Interviewer: How does a nanobody grip a site where exposed nonpolar side chains sit among acids and amides that are content in water? The site belongs to an HTH arsR-type domain-containing protein from Paenibacillaceae.

The target sequence is: MKVLYHPERDDIQLSSVLYALSDPIRLSVVAEMRRSGERPCNYFEVPIAKSTLSHHIRTLREAGVITTRIQGTQRFISVREEDLEARFPGLLNSILEAYEKTQSQEQCAESE

The starting nanobody, numbered sequentially rather than by an antibody scheme, is: EVQLVESGGGLVQAGGSLRLSCVASGIIVSRVMIAWYRQPPGNERDWVATILLDSIDYADSVKGRFTVSRDNAKNTLYLQMNSLEPEDTATYYCWDHYRKIWGQGTLVTVSS

This is the structural model for those sequences.
Amino acid sequence: MKVLYHPERDDIQLSSVLYALSDPIRLSVVAEMRRSGERPCNYFEVPIAKSTLSHHIRTLREAGVITTRIQGTQRFISVREEDLEARFPGLLNSILEAYEKTQSQEQCAESE
Amino acid sequence: EVQLVESGGGLVQAGGSLRLSCVASGIIVSRVMIAWYRQPPGNERDWVATILLDSIDYADSVKGRFTVSRDNAKNTLYLQMNSLEPEDTATYYCWDHYRKIWGQGTLVTVSS
Repeated sequence: MKVLYHPERDDIQLSSVLYALSDPIRLSVVAEMRRSGERPCNYFEVPIAKSTLSHHIRTLREAGVITTRIQGTQRFISVREEDLEARFPGLLNSILEAYEKTQSQEQCAESE
Repeated sequence: EVQLVESGGGLVQAGGSLRLSCVASGIIVSRVMIAWYRQPPGNERDWVATILLDSIDYADSVKGRFTVSRDNAKNTLYLQMNSLEPEDTATYYCWDHYRKIWGQGTLVTVSS
């Protein structure tokens, strides 16, 4: 039986969470996971190589941002919202709200 | 409203080159995850390449032959396709991953 590492709530480190969310692909994936809820890993259809996605998922899991539940041959992933809110109140919400604003903004005049 | 418009498709001989363009409006291409997909005749869409900020990833089948680039002033993404093979024949699409929006596609036909 394969045992996946997840830090306990009290062992989640702020610096590890910030590092895990600093990558634009990982940030994008976490935002999608929160919107969708728990899903099998292959649900997200992130347009990157599967080995690259697996590495990102491991990085997020080991930082305490997500949890992976193994059921048969499938891995279900979800954001550890309750744990992150308990450890760092408001942090994840603020980060993802800022991320969503950058994704929904109209084209700036500066880019013209 | 977000729009993605592909262009640059056409008929090309095997071994040849072609550059596709994806002009975006309603988003800033330098800030979002944009991917190229292709749909061979009678088949499902296949992932080709993705760009997000400075990160670029390619499907194994196109590595070394295709290059993604970006012109921020024109809000345009490019796909440079070299050493084309008949198996590269497909309709090529841009994809905004966050919004789940496709462009209309541009047809590339590679003749032997």

Designer: It has to cover the nonpolar patches while finding partners for any polar groups it buries. At the start, its framework and parts of its CDR loops surround the target's Pro47, CDR2 meets the target's helix at Pro24 and Ile25, and CDR1 and CDR3 reach the target's Gln103. All structures and binding outcomes here are computer predictions, not measurements.

Interviewer: With that design as the reference, what does Ala35Ser in CDR1 do?

Designer: Predicted affinity falls. Ala35 rests against the target's Pro47, and with serine the model finds no reliable binding arrangement. A hydroxyl is probably a poor neighbour for that nonpolar ring.

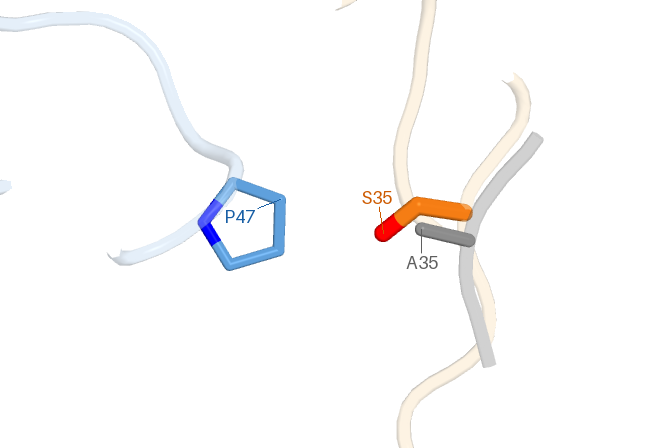
Ala35Ser beside the target's Pro47, with the old side chain gray, the new one orange and target residues blue. Only one of the repeated predictions is pictured each time, with dashes for its possible hydrogen bonds; a bond that most other predictions lack is treated as absent in the text.

Interviewer: And Leu53Lys, in CDR2?

Designer: Predicted affinity holds about level. Both side chains lie against the target's Pro24, so lysine's hydrocarbon stem seems an adequate substitute. The reference keeps leucine.

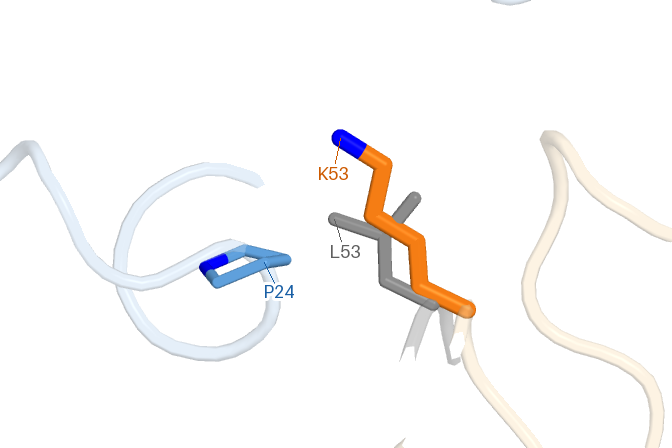
Leu53Lys with the target's Pro24.

Interviewer: What about Arg99Thr in CDR3?

Designer: There is little change in predicted affinity, so arginine stays. Its hydrogen bond to the backbone of the target's Gln103 gives way to threonine packing against Gln107. The nanobody shifts, losing Arg31's bond to Gln103 but touching the target's Glu106 and Pro47 in new ways, which may compensate.

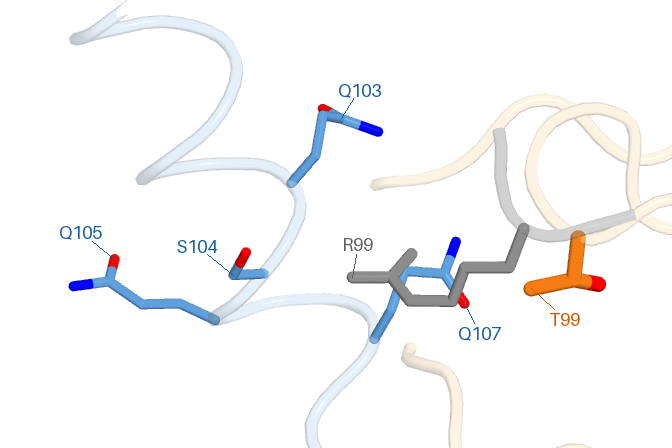
Arg99Thr with the target's Gln103, Ser104, Gln105 and Gln107.

Interviewer: How does Leu52Phe in CDR2 fare?

Designer: Predicted affinity rises, and this mutant becomes the reference. Phenylalanine keeps leucine's contacts with the target's Pro24 and Ile25 and also reaches Gln103. The broader ring appears to bridge two helical parts of the site.

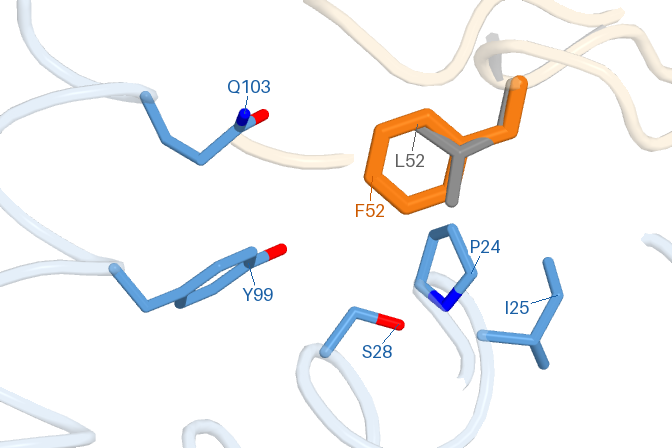
Leu52Phe with the target's Pro24, Ile25, Ser28, Tyr99 and Gln103.

Interviewer: What happens with Ile27Arg in CDR1?

Designer: It brings a steep fall in predicted affinity, and no dependable complex emerges. Ile27 has no consistent contact with the target, so the contacts don't explain this. It might support the loop's shape.

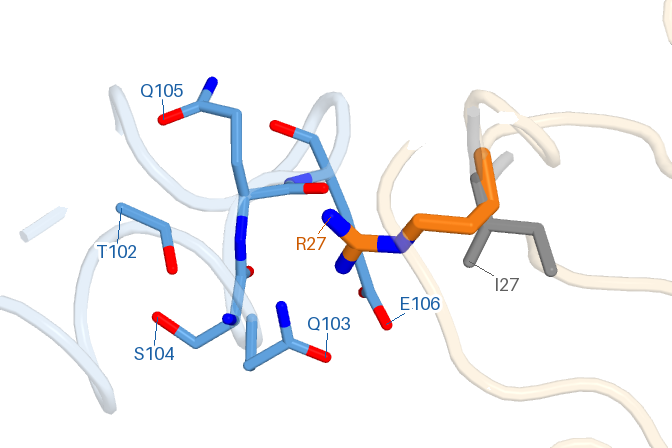
Ile27Arg laid onto the earlier design's pose, with the target's Thr102 through Glu106.

Interviewer: Take Arg31Thr/Leu53Gly/Tyr98Asn, which alters every CDR.

Designer: Predicted affinity stays much the same, as does the reference. Thr31 preserves the backbone hydrogen bond to the target's Gln103, while Gly53 only grazes Pro24. Asn98 gives up tyrosine's packing and its bond to the target's Glu100, bonding to Gln103 instead. The binder also loses its links to the target's Glu32 but gains contacts with Asp23, Val46 and Tyr99. Gains may offset losses, though the mutations can't be judged separately.

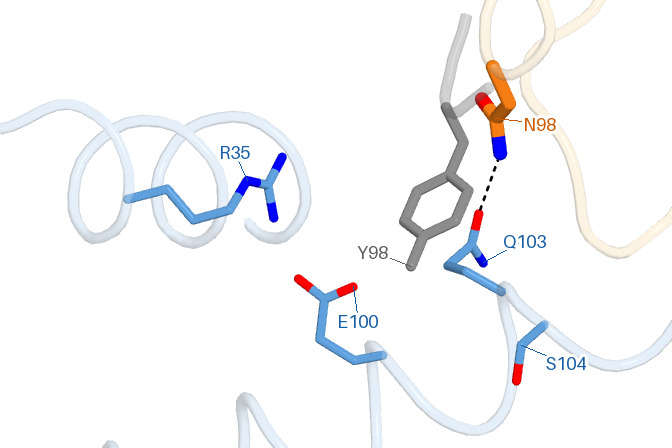
Tyr98Asn with the target's Arg35, Glu100, Gln103 and Ser104.

Interviewer: And Phe52Trp/Ser55Ala/Arg99Tyr, across CDR2 and CDR3?

Designer: Predicted affinity falls sharply, with no trustworthy pose. Tryptophan may be too bulky for Phe52's place against the target's Pro24, Ile25 and Gln103, or tyrosine may fail to replace Arg99's bond to the Gln103 backbone. Ser55 has no lasting target contact to lose. No single mutation can be blamed.

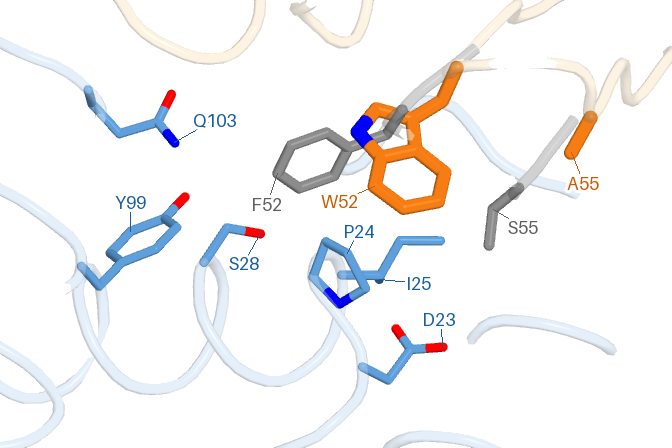
Phe52Trp and Ser55Ala with the target's Asp23, Pro24, Ile25, Ser28, Tyr99 and Gln103.

Interviewer: What does Tyr98Leu do alone in CDR3?

Designer: The fall in predicted affinity is large, and the model cannot place the nanobody with confidence. Tyr98 hydrogen-bonds to the target's Glu100 and packs along Glu100, Gln103 and Ser104. Asparagine, tolerated alongside other mutations, can still form a side-chain hydrogen bond, whereas leucine cannot. This polar surface probably wants a polar partner.

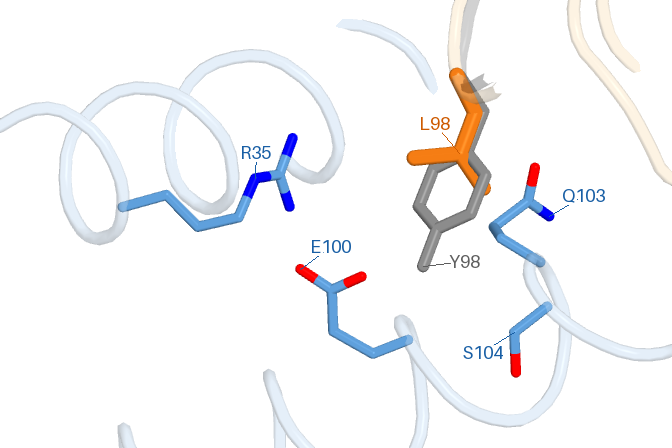
Tyr98Leu laid onto the earlier design's pose, with the target's Arg35, Glu100, Gln103 and Ser104.

Interviewer: How about Arg31His/Leu53Gln/Asp57Glu, in CDR1 and CDR2?

Designer: Together they raise predicted affinity, and all are carried forward. His31 retains the backbone bond to the target's Gln103 and adds packing against Thr102. Gln53 merely brushes the target's Pro24 and Gln103. Glu57 loses aspartate's hydrogen bonds to the target's Ala49 backbone and Thr52, but lies against Ile48 and Thr52. Meanwhile the binder's Val32 meets Gln103, and Phe52 meets the target's Ser28. Broader packing may explain the gain, but the credit belongs to the set.

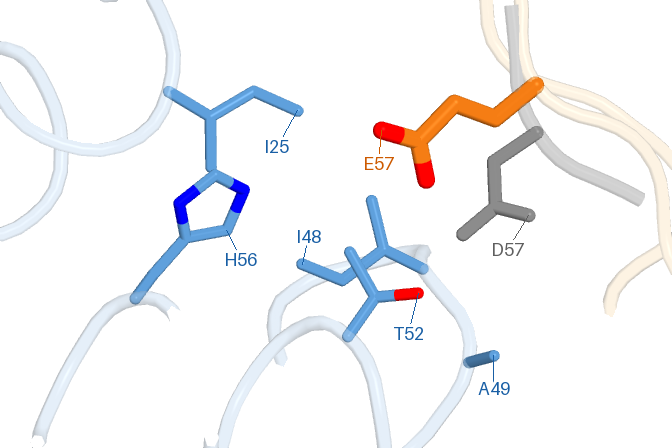
Asp57Glu with the target's Ile25, Ile48, Ala49, Thr52 and His56.

Interviewer: What comes of Gly26Ile/Ile28Thr/Thr50Lys, in those same loops?

Designer: Predicted affinity plunges, and no convincing pose remains. In the reference, Gly26 skims the target's tail, Ile28 packs along it from Gln105 to Gln107, and Thr50 both touches the target's Pro47 and bonds to its backbone. A long, charged lysine could disrupt that close fit, though the CDR1 mutations may matter too.

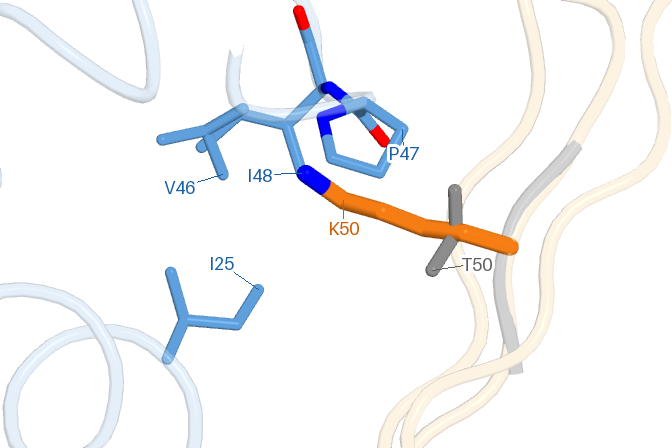
Thr50Lys laid onto the earlier design's pose, with the target's Ile25, Val46, Pro47 and Ile48.

Interviewer: And Thr50Pro by itself?

Designer: Here predicted affinity falls a long way. Proline still touches the target's Pro47 but cannot donate threonine's hydrogen bond. The binder's Trp47 also loses its bond to that backbone, and Phe52 parts from the target's Ser28 and Gln103. Packing alone seems insufficient, and proline may also distort the strand.

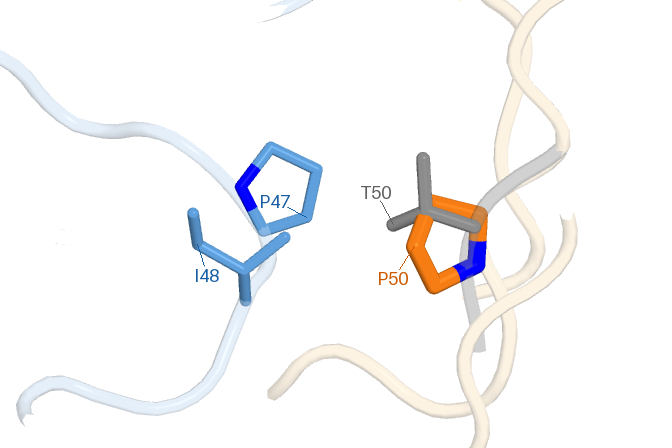
Thr50Pro with the target's Pro47 and Ile48.

Interviewer: Back in CDR3, what about Arg99Ser?

Designer: Predicted affinity falls heavily. Serine makes no stable contact in place of arginine's bond to the target's Gln103 backbone. His31 leaves the target's Thr102 and Phe52 leaves Gln103, despite new packing elsewhere on Ile25 and Pro47. Threonine was tolerated in an earlier reference, where it found the target's Gln107, so shortening this side chain may be affordable only when another contact takes over.

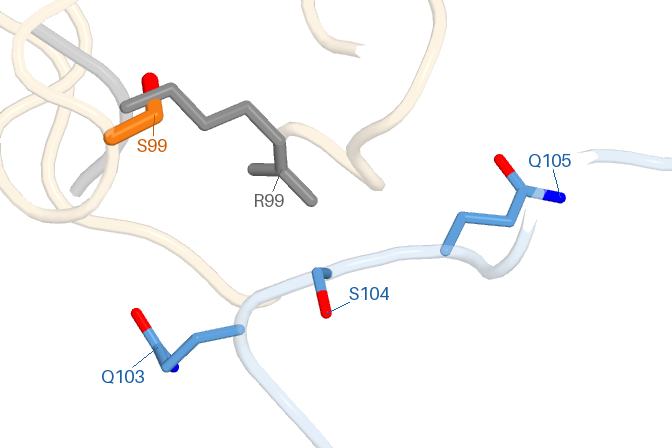
Arg99Ser with the target's Gln103, Ser104 and Gln105.

Interviewer: What is the effect of Ile28Arg in CDR1?

Designer: Predicted affinity hardly moves, and isoleucine is retained. Arginine abandons the packing along the target's Gln105 to Gln107, and several binder contacts with Thr102 and Gln103 vanish too. The contacts don't explain why this costs so little.

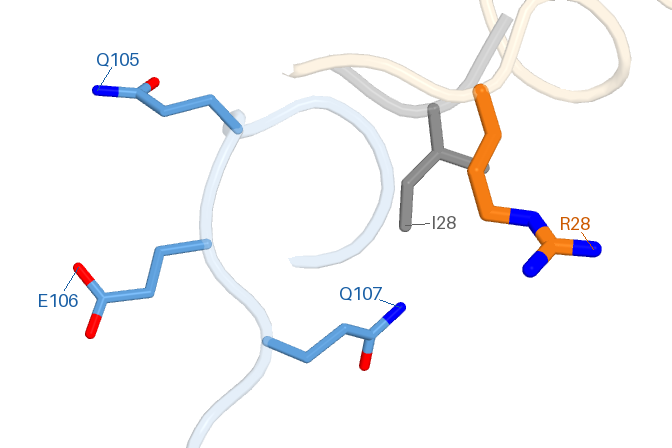
Ile28Arg with the target's Gln105, Glu106 and Gln107.

Interviewer: And Phe52Lys in CDR2?

Designer: That sends predicted affinity far down, leaving no credible arrangement. Phe52 sits against the target's Pro24, Ile25, Ser28 and Gln103. Leucine also packs here, so the likely trouble is putting a charge on a largely nonpolar patch.

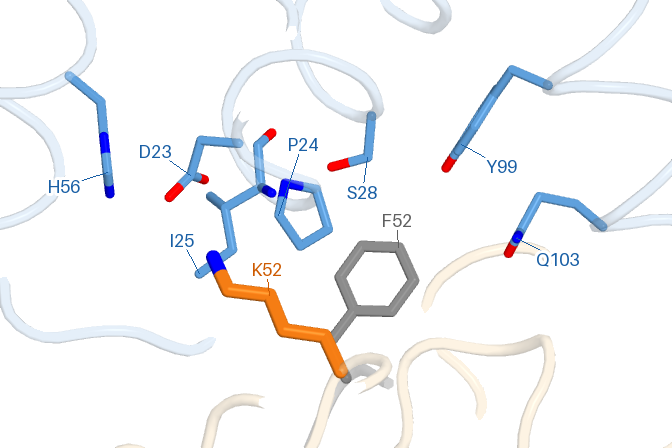
Phe52Lys laid onto the earlier design's pose, with the target's Asp23, Pro24, Ile25, Ser28, His56, Tyr99 and Gln103.

Interviewer: What does Gly26Ala do in CDR1?

Designer: It gives a rise in predicted affinity and a new reference. Where glycine only skims the target's tail, alanine packs against Glu106 and forms a backbone-to-backbone hydrogen bond with Gln107. The methyl group adds surface and may restrain the loop in a shape suited to that pairing.

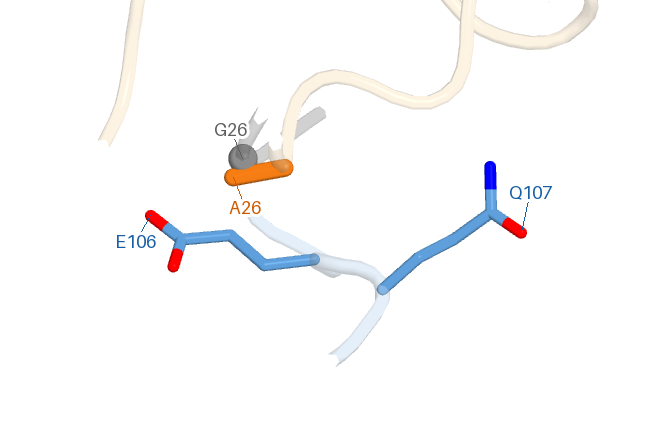
Gly26Ala with the target's Glu106 and Gln107.

Interviewer: How does nearby Ile28Leu compare?

Designer: Predicted affinity goes down. Of the target's Gln105, Glu106 and Gln107, leucine keeps only the last. Ala26 also loses its packing on Glu106, and Val32 on the target's Gln103. Isoleucine's shape may fit this reference better, although arginine's neutral result before Gly26Ala argues against a strict requirement.

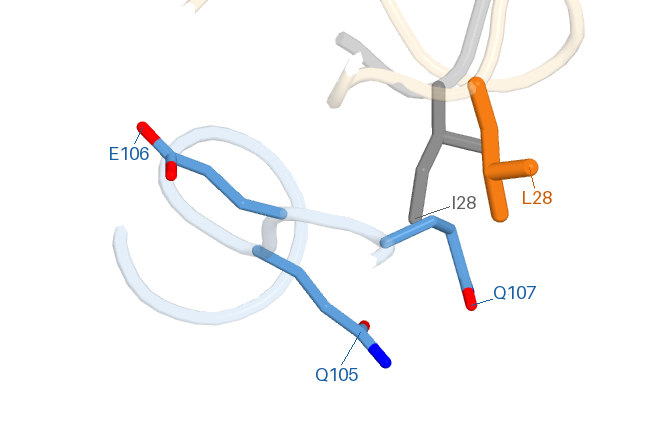
Ile28Leu with the target's Gln105, Glu106 and Gln107.

Interviewer: And Ile28Ser/His31Tyr/Ser55Met, in CDR1 and CDR2?

Designer: The combination lowers predicted affinity. Ser28 of the binder scarcely reaches the target's Gln107. Tyr31 keeps the backbone bond to Gln103 but only packs against Thr102, where histidine in this reference bonds to the backbone. Met55 gains packing on the target's Ile25, while Ala26 and Val32 lose the same contacts as with Ile28Leu. That echo suggests a loosened CDR1, without isolating a cause.

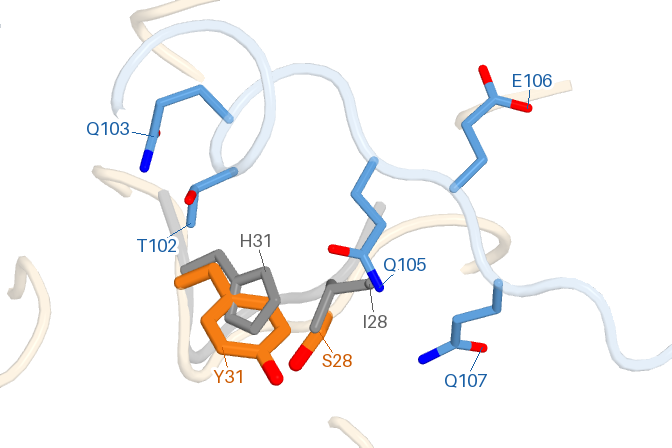
His31Tyr and Ile28Ser with the target's Thr102, Gln103, Gln105, Glu106 and Gln107.

Interviewer: What about His97Val in CDR3?

Designer: Predicted affinity falls drastically, and the pose becomes uncertain. His97 lies against the target's Pro47, and in the starting design it also bonds to the target's Glu32. Short, branched valine probably cannot reproduce the flat, polar ring's fit.

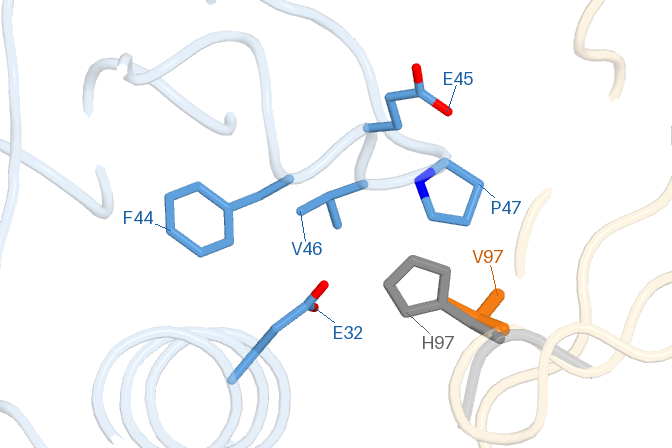
His97Val laid onto the earlier design's pose, with the target's Glu32, Phe44, Glu45, Val46 and Pro47.

Interviewer: Which design comes out best overall?

Designer: The one carrying Gly26Ala/Arg31His/Leu52Phe/Leu53Gln/Asp57Glu. Its predicted affinity is far above the starting design's, and its interface is modelled with confidence.

Its sequence is: EVQLVESGGGLVQAGGSLRLSCVASAIIVSHVMIAWYRQPPGNERDWVATIFQDSIEYADSVKGRFTVSRDNAKNTLYLQMNSLEPEDTATYYCWDHYRKIWGQGTLVTVSS

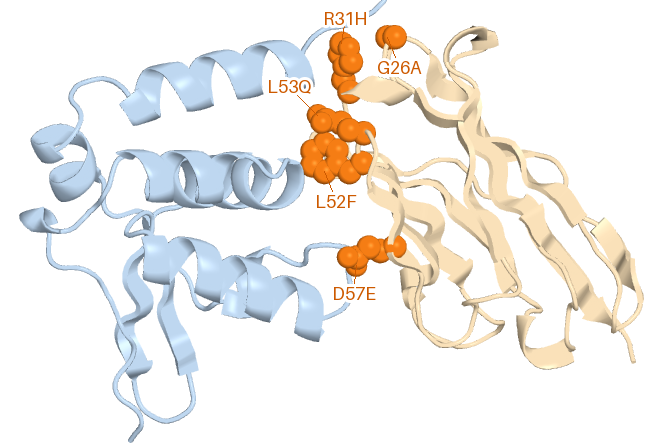
The whole final complex, with the target pale blue, the binder pale orange and side chains that differ from the start as orange spheres.

Interviewer: So what does this target want from a binder?

Designer: The predictions favor a close enclosure of the target's Pro47 by the binder's Met33, Ala35, Tyr37 and His97, with Trp47 and Thr50 hydrogen-bonding to its backbone. They favor phenylalanine at binder position 52, spanning the target's Pro24, Ile25, Ser28 and Gln103.

Along the target's last helix and tail, they favor hydrogen bonds backed by packing: Tyr98 to Glu100, His31 and Arg99 to the backbone around Gln103, and Ala26 to Gln107, with Ile28 lying alongside. The binder's Lys100 adds a salt bridge to the target's Glu32, though no mutant isolates its value. Binder position 53 looks permissive.

They disfavor a hydroxyl at binder position 35, a positive charge at 27 or 52, proline at 50, valine at 97, leucine at 28 or 98, and serine at 99. Small side chains near the target's Pro47 and donors to its backbone deserve particular care when a design is changed.